# Editing a nanobody against a bacterial conserved domain protein

The target was a bacterial conserved domain protein, possibly one domain of a longer chain: MQLRYPIDLTIEEYNEQKAWEHAELDHCPFHPEGGCDLARHGTYPRKFPEYCLVPRWYCPSAHKTISLLPDFLASRFPEL

The binder was a nanobody (VHH) with this starting sequence: EVQLVESGGGLVQAGGSLRLSCVASGIGADVDGMAWYRQPPGNERDWVATISRKQVLWADSVKGRFTVSRDNAKNTLYLQMNSLEPEDTATYYCWDWDRKIWGQGTLVTVSS

Folding the sequences together gives this model.
Amino acid sequence: MQLRYPIDLTIEEYNEQKAWEHAELDHCPFHPEGGCDLARHGTYPRKFPEYCLVPRWYCPSAHKTISLLPDFLASRFPEL
Amino acid sequence: EVQLVESGGGLVQAGGSLRLSCVASGIGADVDGMAWYRQPPGNERDWVATISRKQVLWADSVKGRFTVSRDNAKNTLYLQMNSLEPEDTATYYCWDWDRKIWGQGTLVTVSS
């Protein structure tokens, strides 16, 4: 499962700051009411057109991986 | 106790737009730490977007088409849906992560 989040960084700044280390996923999308052991599950490289690391989580109960894809200077704006 | 009520659903042509609302009412109501879910006919409930004070998250499938927002003065969460497609047909629910409550849902039907 791929999730998007806005990040007010270029890909170069993302890589320099290792911004994947600060990405958060507080709640499992598959289990809104809880009852799963959602846990951070490393990273993987992806090309945007440059390579960056994408953080991952794993939900044992759903048997699924969740990736948090950065949306670099995206058209979507954070809610105020 | 807090209650959530969704509205703004209806029948819309493909390529059209709708804005859904979720009003939180009751003593101590707020719209911090909220989500939109949708349930297509005959399918499981799928996550669409999360909004909190810290960040906004959305499903890759709605990238560039849906925008989540809120009006804290009105305790209202919004989902602006643009470029609607028939696969967006579902009952849309708001969810409060902290209070663990669902709204009743609002039906969106997108015709081709």

Residues were numbered sequentially along each chain, without an antibody scheme. The structures, and whether each edit raised or lowered binding, were computed predictions that no measurement confirmed.

The site spanned the target's strands, at Met1 to Pro6 and around Leu68 and Asp71, and its loop residues between Glu24 and Glu33. On the strands, binder Trp58 and Asp60 made backbone hydrogen bonds with target Arg4 and Gln2, respectively, while binder Trp47 and Leu57 covered hydrophobic side chains. In the loop region, binder Lys54 formed a salt bridge with target Glu24, and binder Tyr37, Trp95, Trp97 and Trp102 gathered around target Pro32. Each variant was made from the best design so far, the incumbent, and compared with it.

1. Serine in place of Leu57, with tyrosine in place of Trp58, was predicted to be very harmful. In the incumbent these CDR2 residues lay along the target's strands, the leucine against Tyr5 and Leu68 and the tryptophan against Arg4 and Pro6. The variant could not be placed reliably on the target. Lost hydrophobic surface was a plausible cause, but neither edit could be singled out.

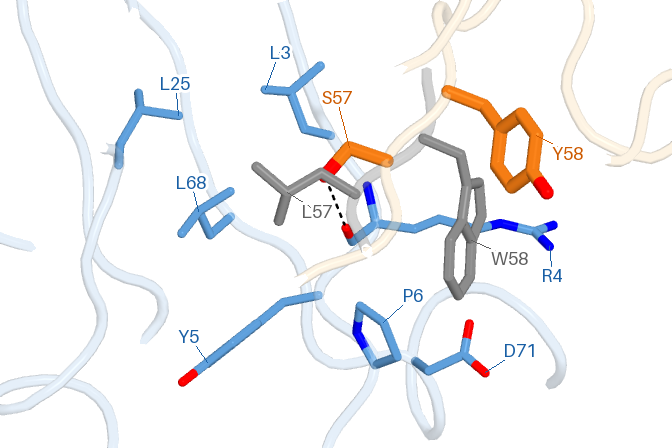
Serine in place of Leu57 and tyrosine in place of Trp58, with old side chains gray, new ones orange and target residues, including Arg4, Tyr5, Pro6 and Leu68, blue. These views use one predicted model apiece and draw its polar contacts as dashes; a bond that most other predictions lack is treated as absent in the text.

2. With leucine in place of both Ile51 and Trp97, the predicted effect was harmful. Position 51, in CDR2, had no lasting contact with the target in either form. In CDR3, Trp97 had rested against target His27 and Pro32, whereas leucine reached only His27. Binder Thr50 also came to touch that histidine, apparently without making up the loss.

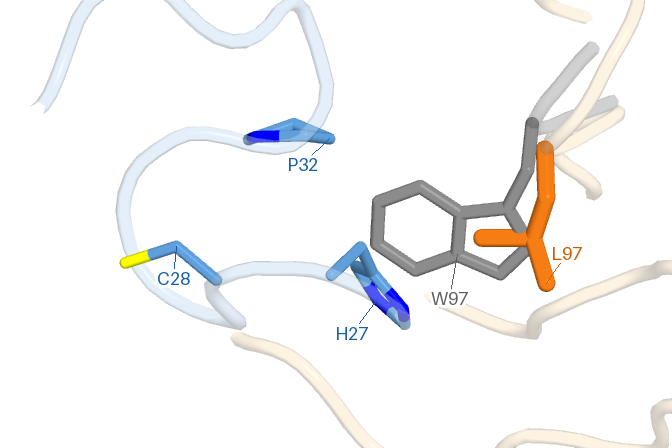
Leucine in place of Trp97, beside target His27, Cys28 and Pro32.

3. Aspartate in place of Trp58 and isoleucine in place of Trp95 were together predicted to be strongly harmful. The edits removed one ring from target Arg4 and Pro6 and another, in CDR3, from target Pro32 and Glu33. No dependable model of the complex emerged, so the damage could not be assigned to either part of the site.

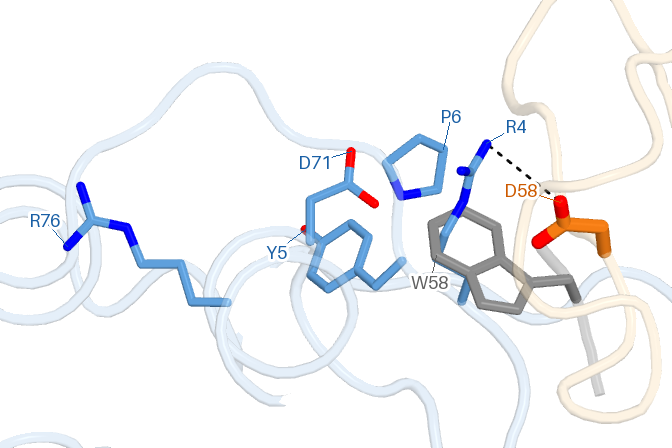
Aspartate in place of Trp58, near target Arg4, Tyr5, Pro6 and Asp71.

4. Alone, leucine in place of Ile51 was predicted to be harmless, though no improvement, and it was not retained. Neither side chain engaged the target consistently. By inference, the cost in variant 2 had come from replacing Trp97.

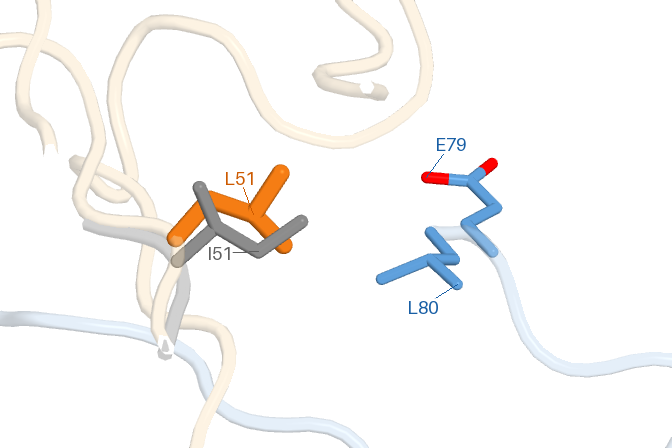
Leucine in place of Ile51, shown with target Glu79 and Leu80.

5. Arginine in place of Lys54, with aspartate in place of Ala59, was predicted to be helpful, and both CDR2 edits passed into a new incumbent. Lysine had paired only with target Glu24, while arginine formed salt bridges with Glu24 and Asp26 and lay against the latter. Its broad guanidinium group suited neighbouring carboxylates. Position 59 stayed peripheral, with alanine grazing target Gln2 and aspartate grazing Met1 and Gln2. The contacts pointed toward arginine, but the edits were not separated.

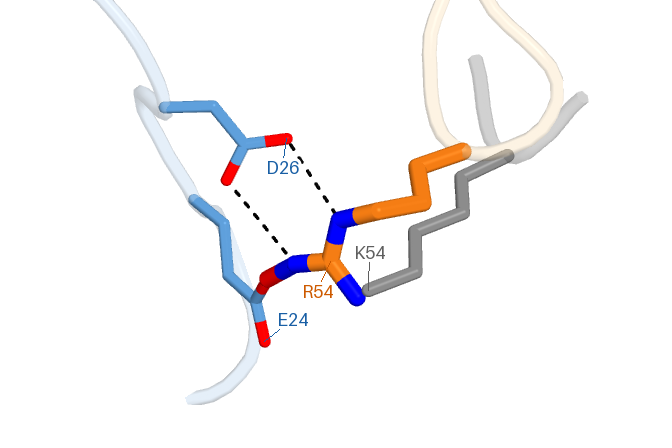
Arginine in place of Lys54, beside target Glu24 and Asp26.

6. Threonine in place of Arg54, combined with glutamine in place of Trp97, was predicted to be severely harmful. The variant gave up both the charge facing target Glu24 and Asp26 and the ring covering target His27 and Pro32. Either loss might have mattered, and the modelled complex was too uncertain to show new contacts.

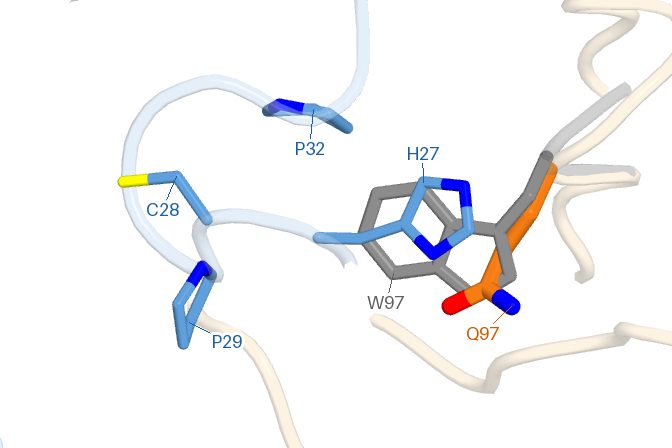
Glutamine in place of Trp97, near target His27, Pro29 and Pro32.

7. For tyrosine in place of Arg54 and aspartate in place of Leu57, the predicted effect was again very harmful. No trustworthy binding orientation was found. Tyrosine could not reproduce arginine's salt bridges to the acidic loop, and aspartate put a charge where leucine had met target Tyr5, so both edits were plausible causes.

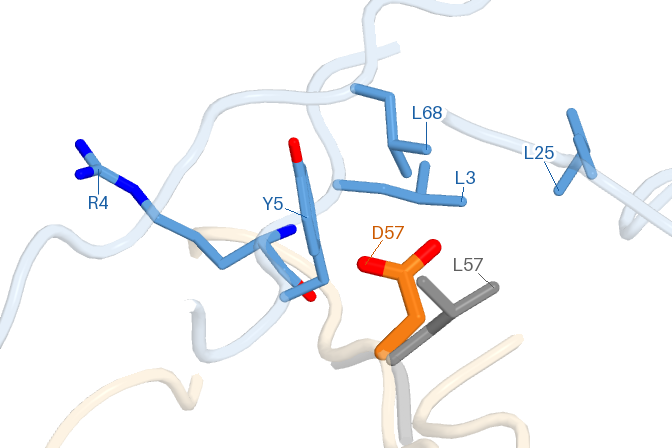
Aspartate in place of Leu57, with the variant laid onto the earlier design's pose near target Leu3, Tyr5, Leu25 and Leu68.

8. Glutamine in place of Trp97, this time alone, was predicted to be strongly harmful. Like leucine before it, glutamine kept the contact with target His27 and lost that with Pro32. A new hydrogen bond from binder Lys63 to the backbone of target Asp71 did not compensate. Proline stacks well on aromatic faces, which suggested that position 97 needed a ring.

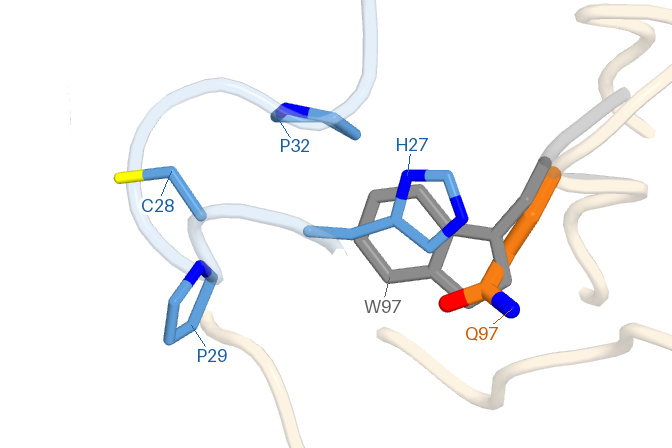
Glutamine in place of Trp97, with target His27, Cys28, Pro29 and Pro32.

9. Tyrosine in place of Trp58 was predicted to be very harmful by itself. The backbone hydrogen bond with target Arg4 survived, but whereas tryptophan had spread across target Arg4, Tyr5, Pro6 and Asp71, tyrosine covered only Pro6. Binder Asp60 gained a hydrogen bond to target Ser75, which was evidently insufficient. The breadth of the indole seemed to matter here, beyond aromatic character.

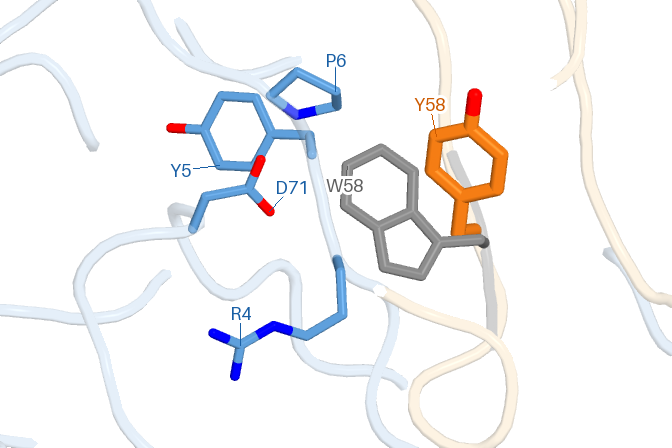
Tyrosine in place of Trp58, beside target Arg4, Tyr5, Pro6 and Asp71.

10. Serine in place of Val56 and tyrosine in place of Asp59 made a pair predicted to be highly harmful. Valine's faint contact with target Arg4 to Pro6 disappeared, and the binder shifted. Tyr59 took over the backbone hydrogen bond with target Arg4, leaned against that residue and hydrogen-bonded to target Asp71. Binder Trp58 lost its hold on target Arg4 and Pro6. The altered strand pairing probably cost more than it gained, although neither edit was isolated.

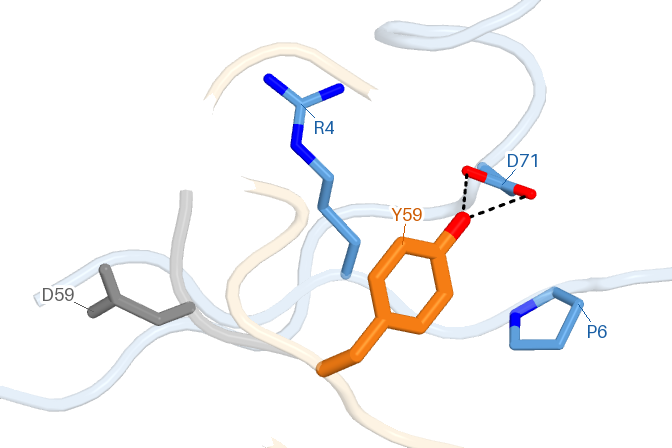
Tyrosine in place of Asp59, with the old binder laid onto the new pose near target Arg4, Pro6 and Asp71.

11. Glutamine in place of Trp58, with arginine in place of Lys100, was predicted to be severely harmful. Glutamine kept the backbone bond and contact with target Arg4 but no longer covered Tyr5, Pro6 or Asp71, and binder Lys63 lost its salt bridge to that aspartate. In CDR3, arginine hydrogen-bonded to the backbone of target Glu33, a residue the lysine had only brushed, while binder Asp60 again bonded to target Ser75. Given variant 9, the missing indole was the likelier cause.

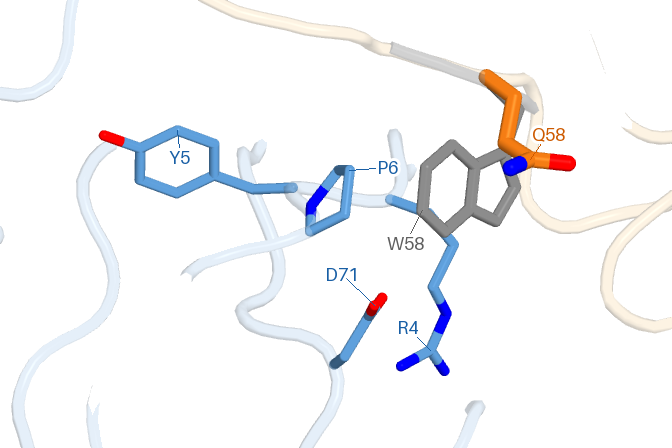
Glutamine in place of Trp58, near target Arg4, Tyr5, Pro6 and Asp71.

12. Isoleucine in place of Asp59 was predicted to be helpful, and this variant became the incumbent. Where aspartate had skimmed target Met1 and Gln2, isoleucine settled against Met1, a suitable hydrophobic partner. Binder Asp60 also reached target Leu69. Meanwhile binder Lys63 left target Arg4 and Asp71, giving up a salt bridge but escaping a nearby positive charge. The gain may have reflected both the new packing and this rearrangement.

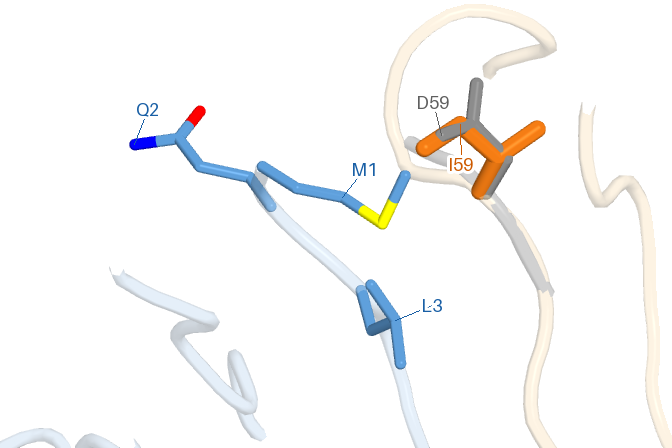
Isoleucine in place of Asp59, beside target Met1, Gln2 and Leu3.

13. Asparagine in place of Ile59, with tyrosine in place of Trp97, was predicted to be harmless but no better, so the incumbent stood. Tyrosine preserved contact with target His27 and Pro32, consistent with a need for a ring, while asparagine only grazed target Met1 and Gln2. Binder Trp95 gained a hydrogen bond to the backbone of target Pro32, but binder Lys63 returned beside target Arg4, and binder Val56, Leu57 and Asp60 lost some strand contacts. Gains and losses may have cancelled.

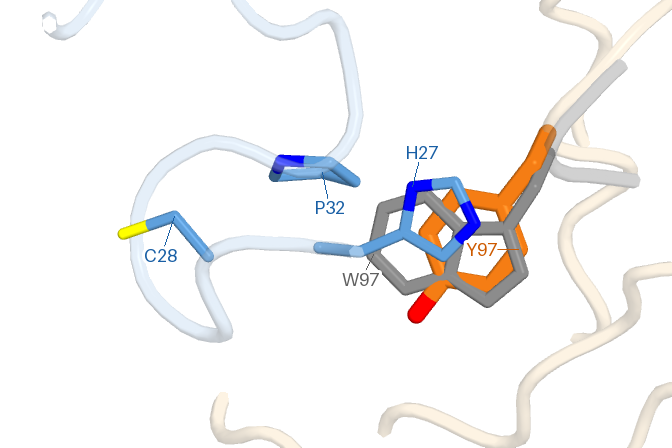
Tyrosine in place of Trp97, beside target His27, Cys28 and Pro32.

14. Alanine in place of Ile59 was predicted to be very harmful. The methyl group lost target Met1 and only brushed Gln2. Binder Gln55, Trp58 and Asp60 lost packing against target Asp26, Asp71 and Leu69, respectively, and binder Lys63 again approached target Arg4. Since the asparagine variant had shared several of these changes without a net cost, the contacts did not fully explain so large a decline.

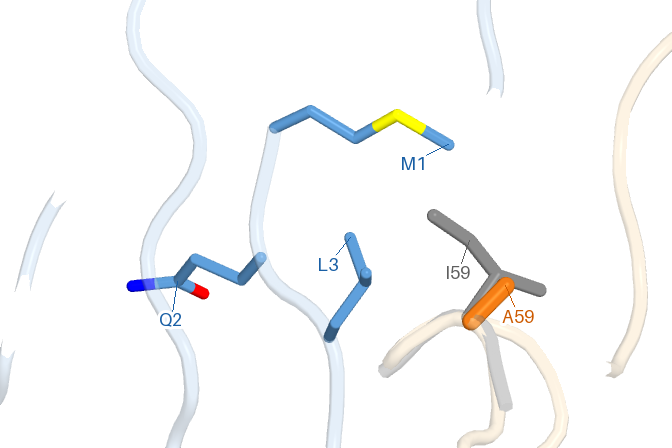
Alanine in place of Ile59, near target Met1, Gln2 and Leu3.

15. As a single edit, aspartate in place of Leu57 was predicted to be strongly harmful. Leucine had nestled against target Tyr5 and Leu68, and with aspartate the binder had no reliable placement. Burying a carboxylate on this hydrophobic patch would strip it of water without supplying a countercharge. The result fitted both earlier variants with a polar residue here.

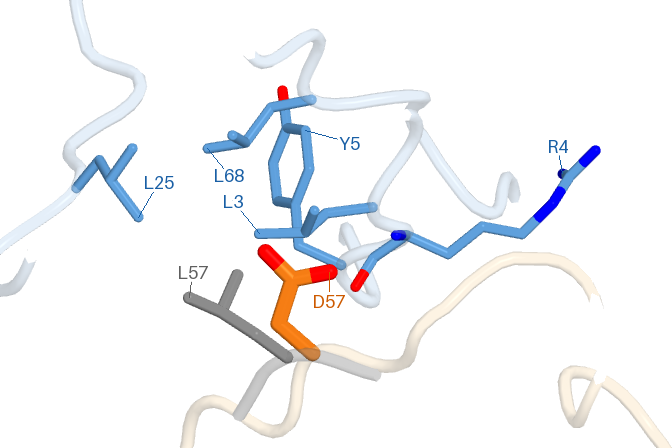
Aspartate in place of Leu57, with the variant superimposed on the earlier design's pose beside target Leu3, Tyr5, Leu25 and Leu68.

16. The predicted effect of phenylalanine in place of Arg54 was severely harmful. The salt bridges to target Glu24 and Asp26 vanished, and the ring found no stable partner. Neighbouring binder Gln55 also lost its packing against target Asp26 and its hydrogen bond to that residue's backbone. Arginine thus appeared to hold this stretch of CDR2 against the acidic loop.

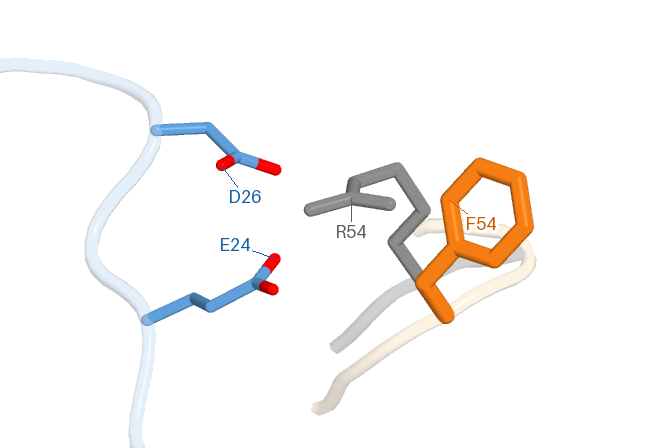
Phenylalanine in place of Arg54, near target Glu24 and Asp26.

17. Lysine in place of both Arg54 and Trp95 was predicted to be very harmful. Lys95 still touched target Pro32 and exchanged tryptophan's packing against Glu33 for a salt bridge. Lys54 kept neither of arginine's salt bridges, although it had reached target Glu24 in the starting design, and binder Gln55 again let go of target Asp26. Complementary charge alone seemed insufficient, but the cost could not be divided between the edits.

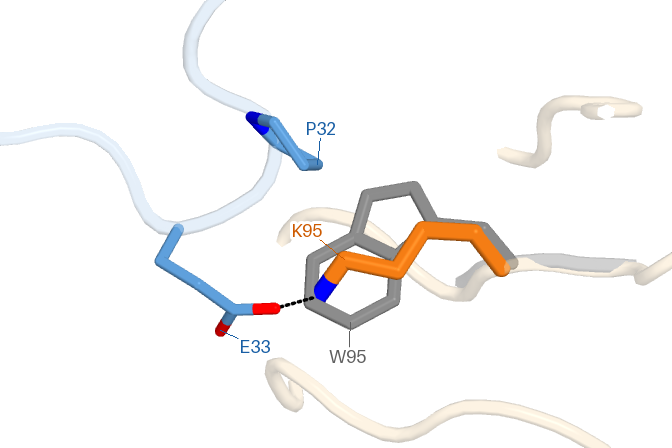
Lysine in place of Trp95, beside target Pro32 and Glu33.

The best design overall was variant 12, which carried arginine in place of the original Lys54 and isoleucine in place of the original Ala59. It was predicted to bind far better than the starting design, and its interface was modelled with confidence.

Its sequence was: EVQLVESGGGLVQAGGSLRLSCVASGIGADVDGMAWYRQPPGNERDWVATISRRQVLWIDSVKGRFTVSRDNAKNTLYLQMNSLEPEDTATYYCWDWDRKIWGQGTLVTVSS

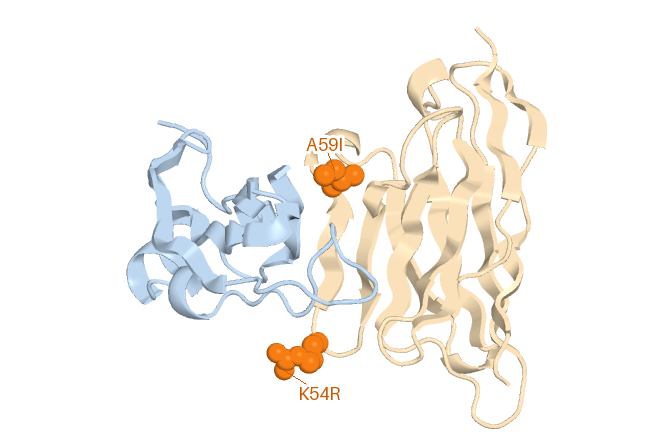
The whole final complex, with the target pale blue, the binder pale orange and the edited side chains, Arg54 and Ile59, as orange spheres.

Along the target's strands, the predictions favored backbone pairing from binder positions 58 and 60, reinforced by hydrophobic side chains. These were tryptophan at 58 across target Arg4 to Pro6 and Asp71, leucine at 57 against target Tyr5 and Leu68, and isoleucine at 59 against target Met1. In the loop region they favored arginine at 54, bridging target Glu24 and Asp26, and an aromatic ring at 97, spanning target His27 and Pro32. Tyrosine at 97 and asparagine at 59 were tolerated, though tested only together. Binder Tyr37, Trp47, Asp60 and Trp102 contacted the target but were never edited, and Trp95 was never edited alone, so their requirements remained open.

The predictions disfavored a smaller residue at 58, even tyrosine, along with aspartate at 57, an uncharged residue at 54, a nonaromatic one at 97 and alanine at 59. Tyrosine at 59 also warranted caution, since it accompanied a shift in strand pairing. In these models, a hydrogen bond or salt bridge gained elsewhere did not rescue a design that had lost its aromatic cover at position 58 or 97.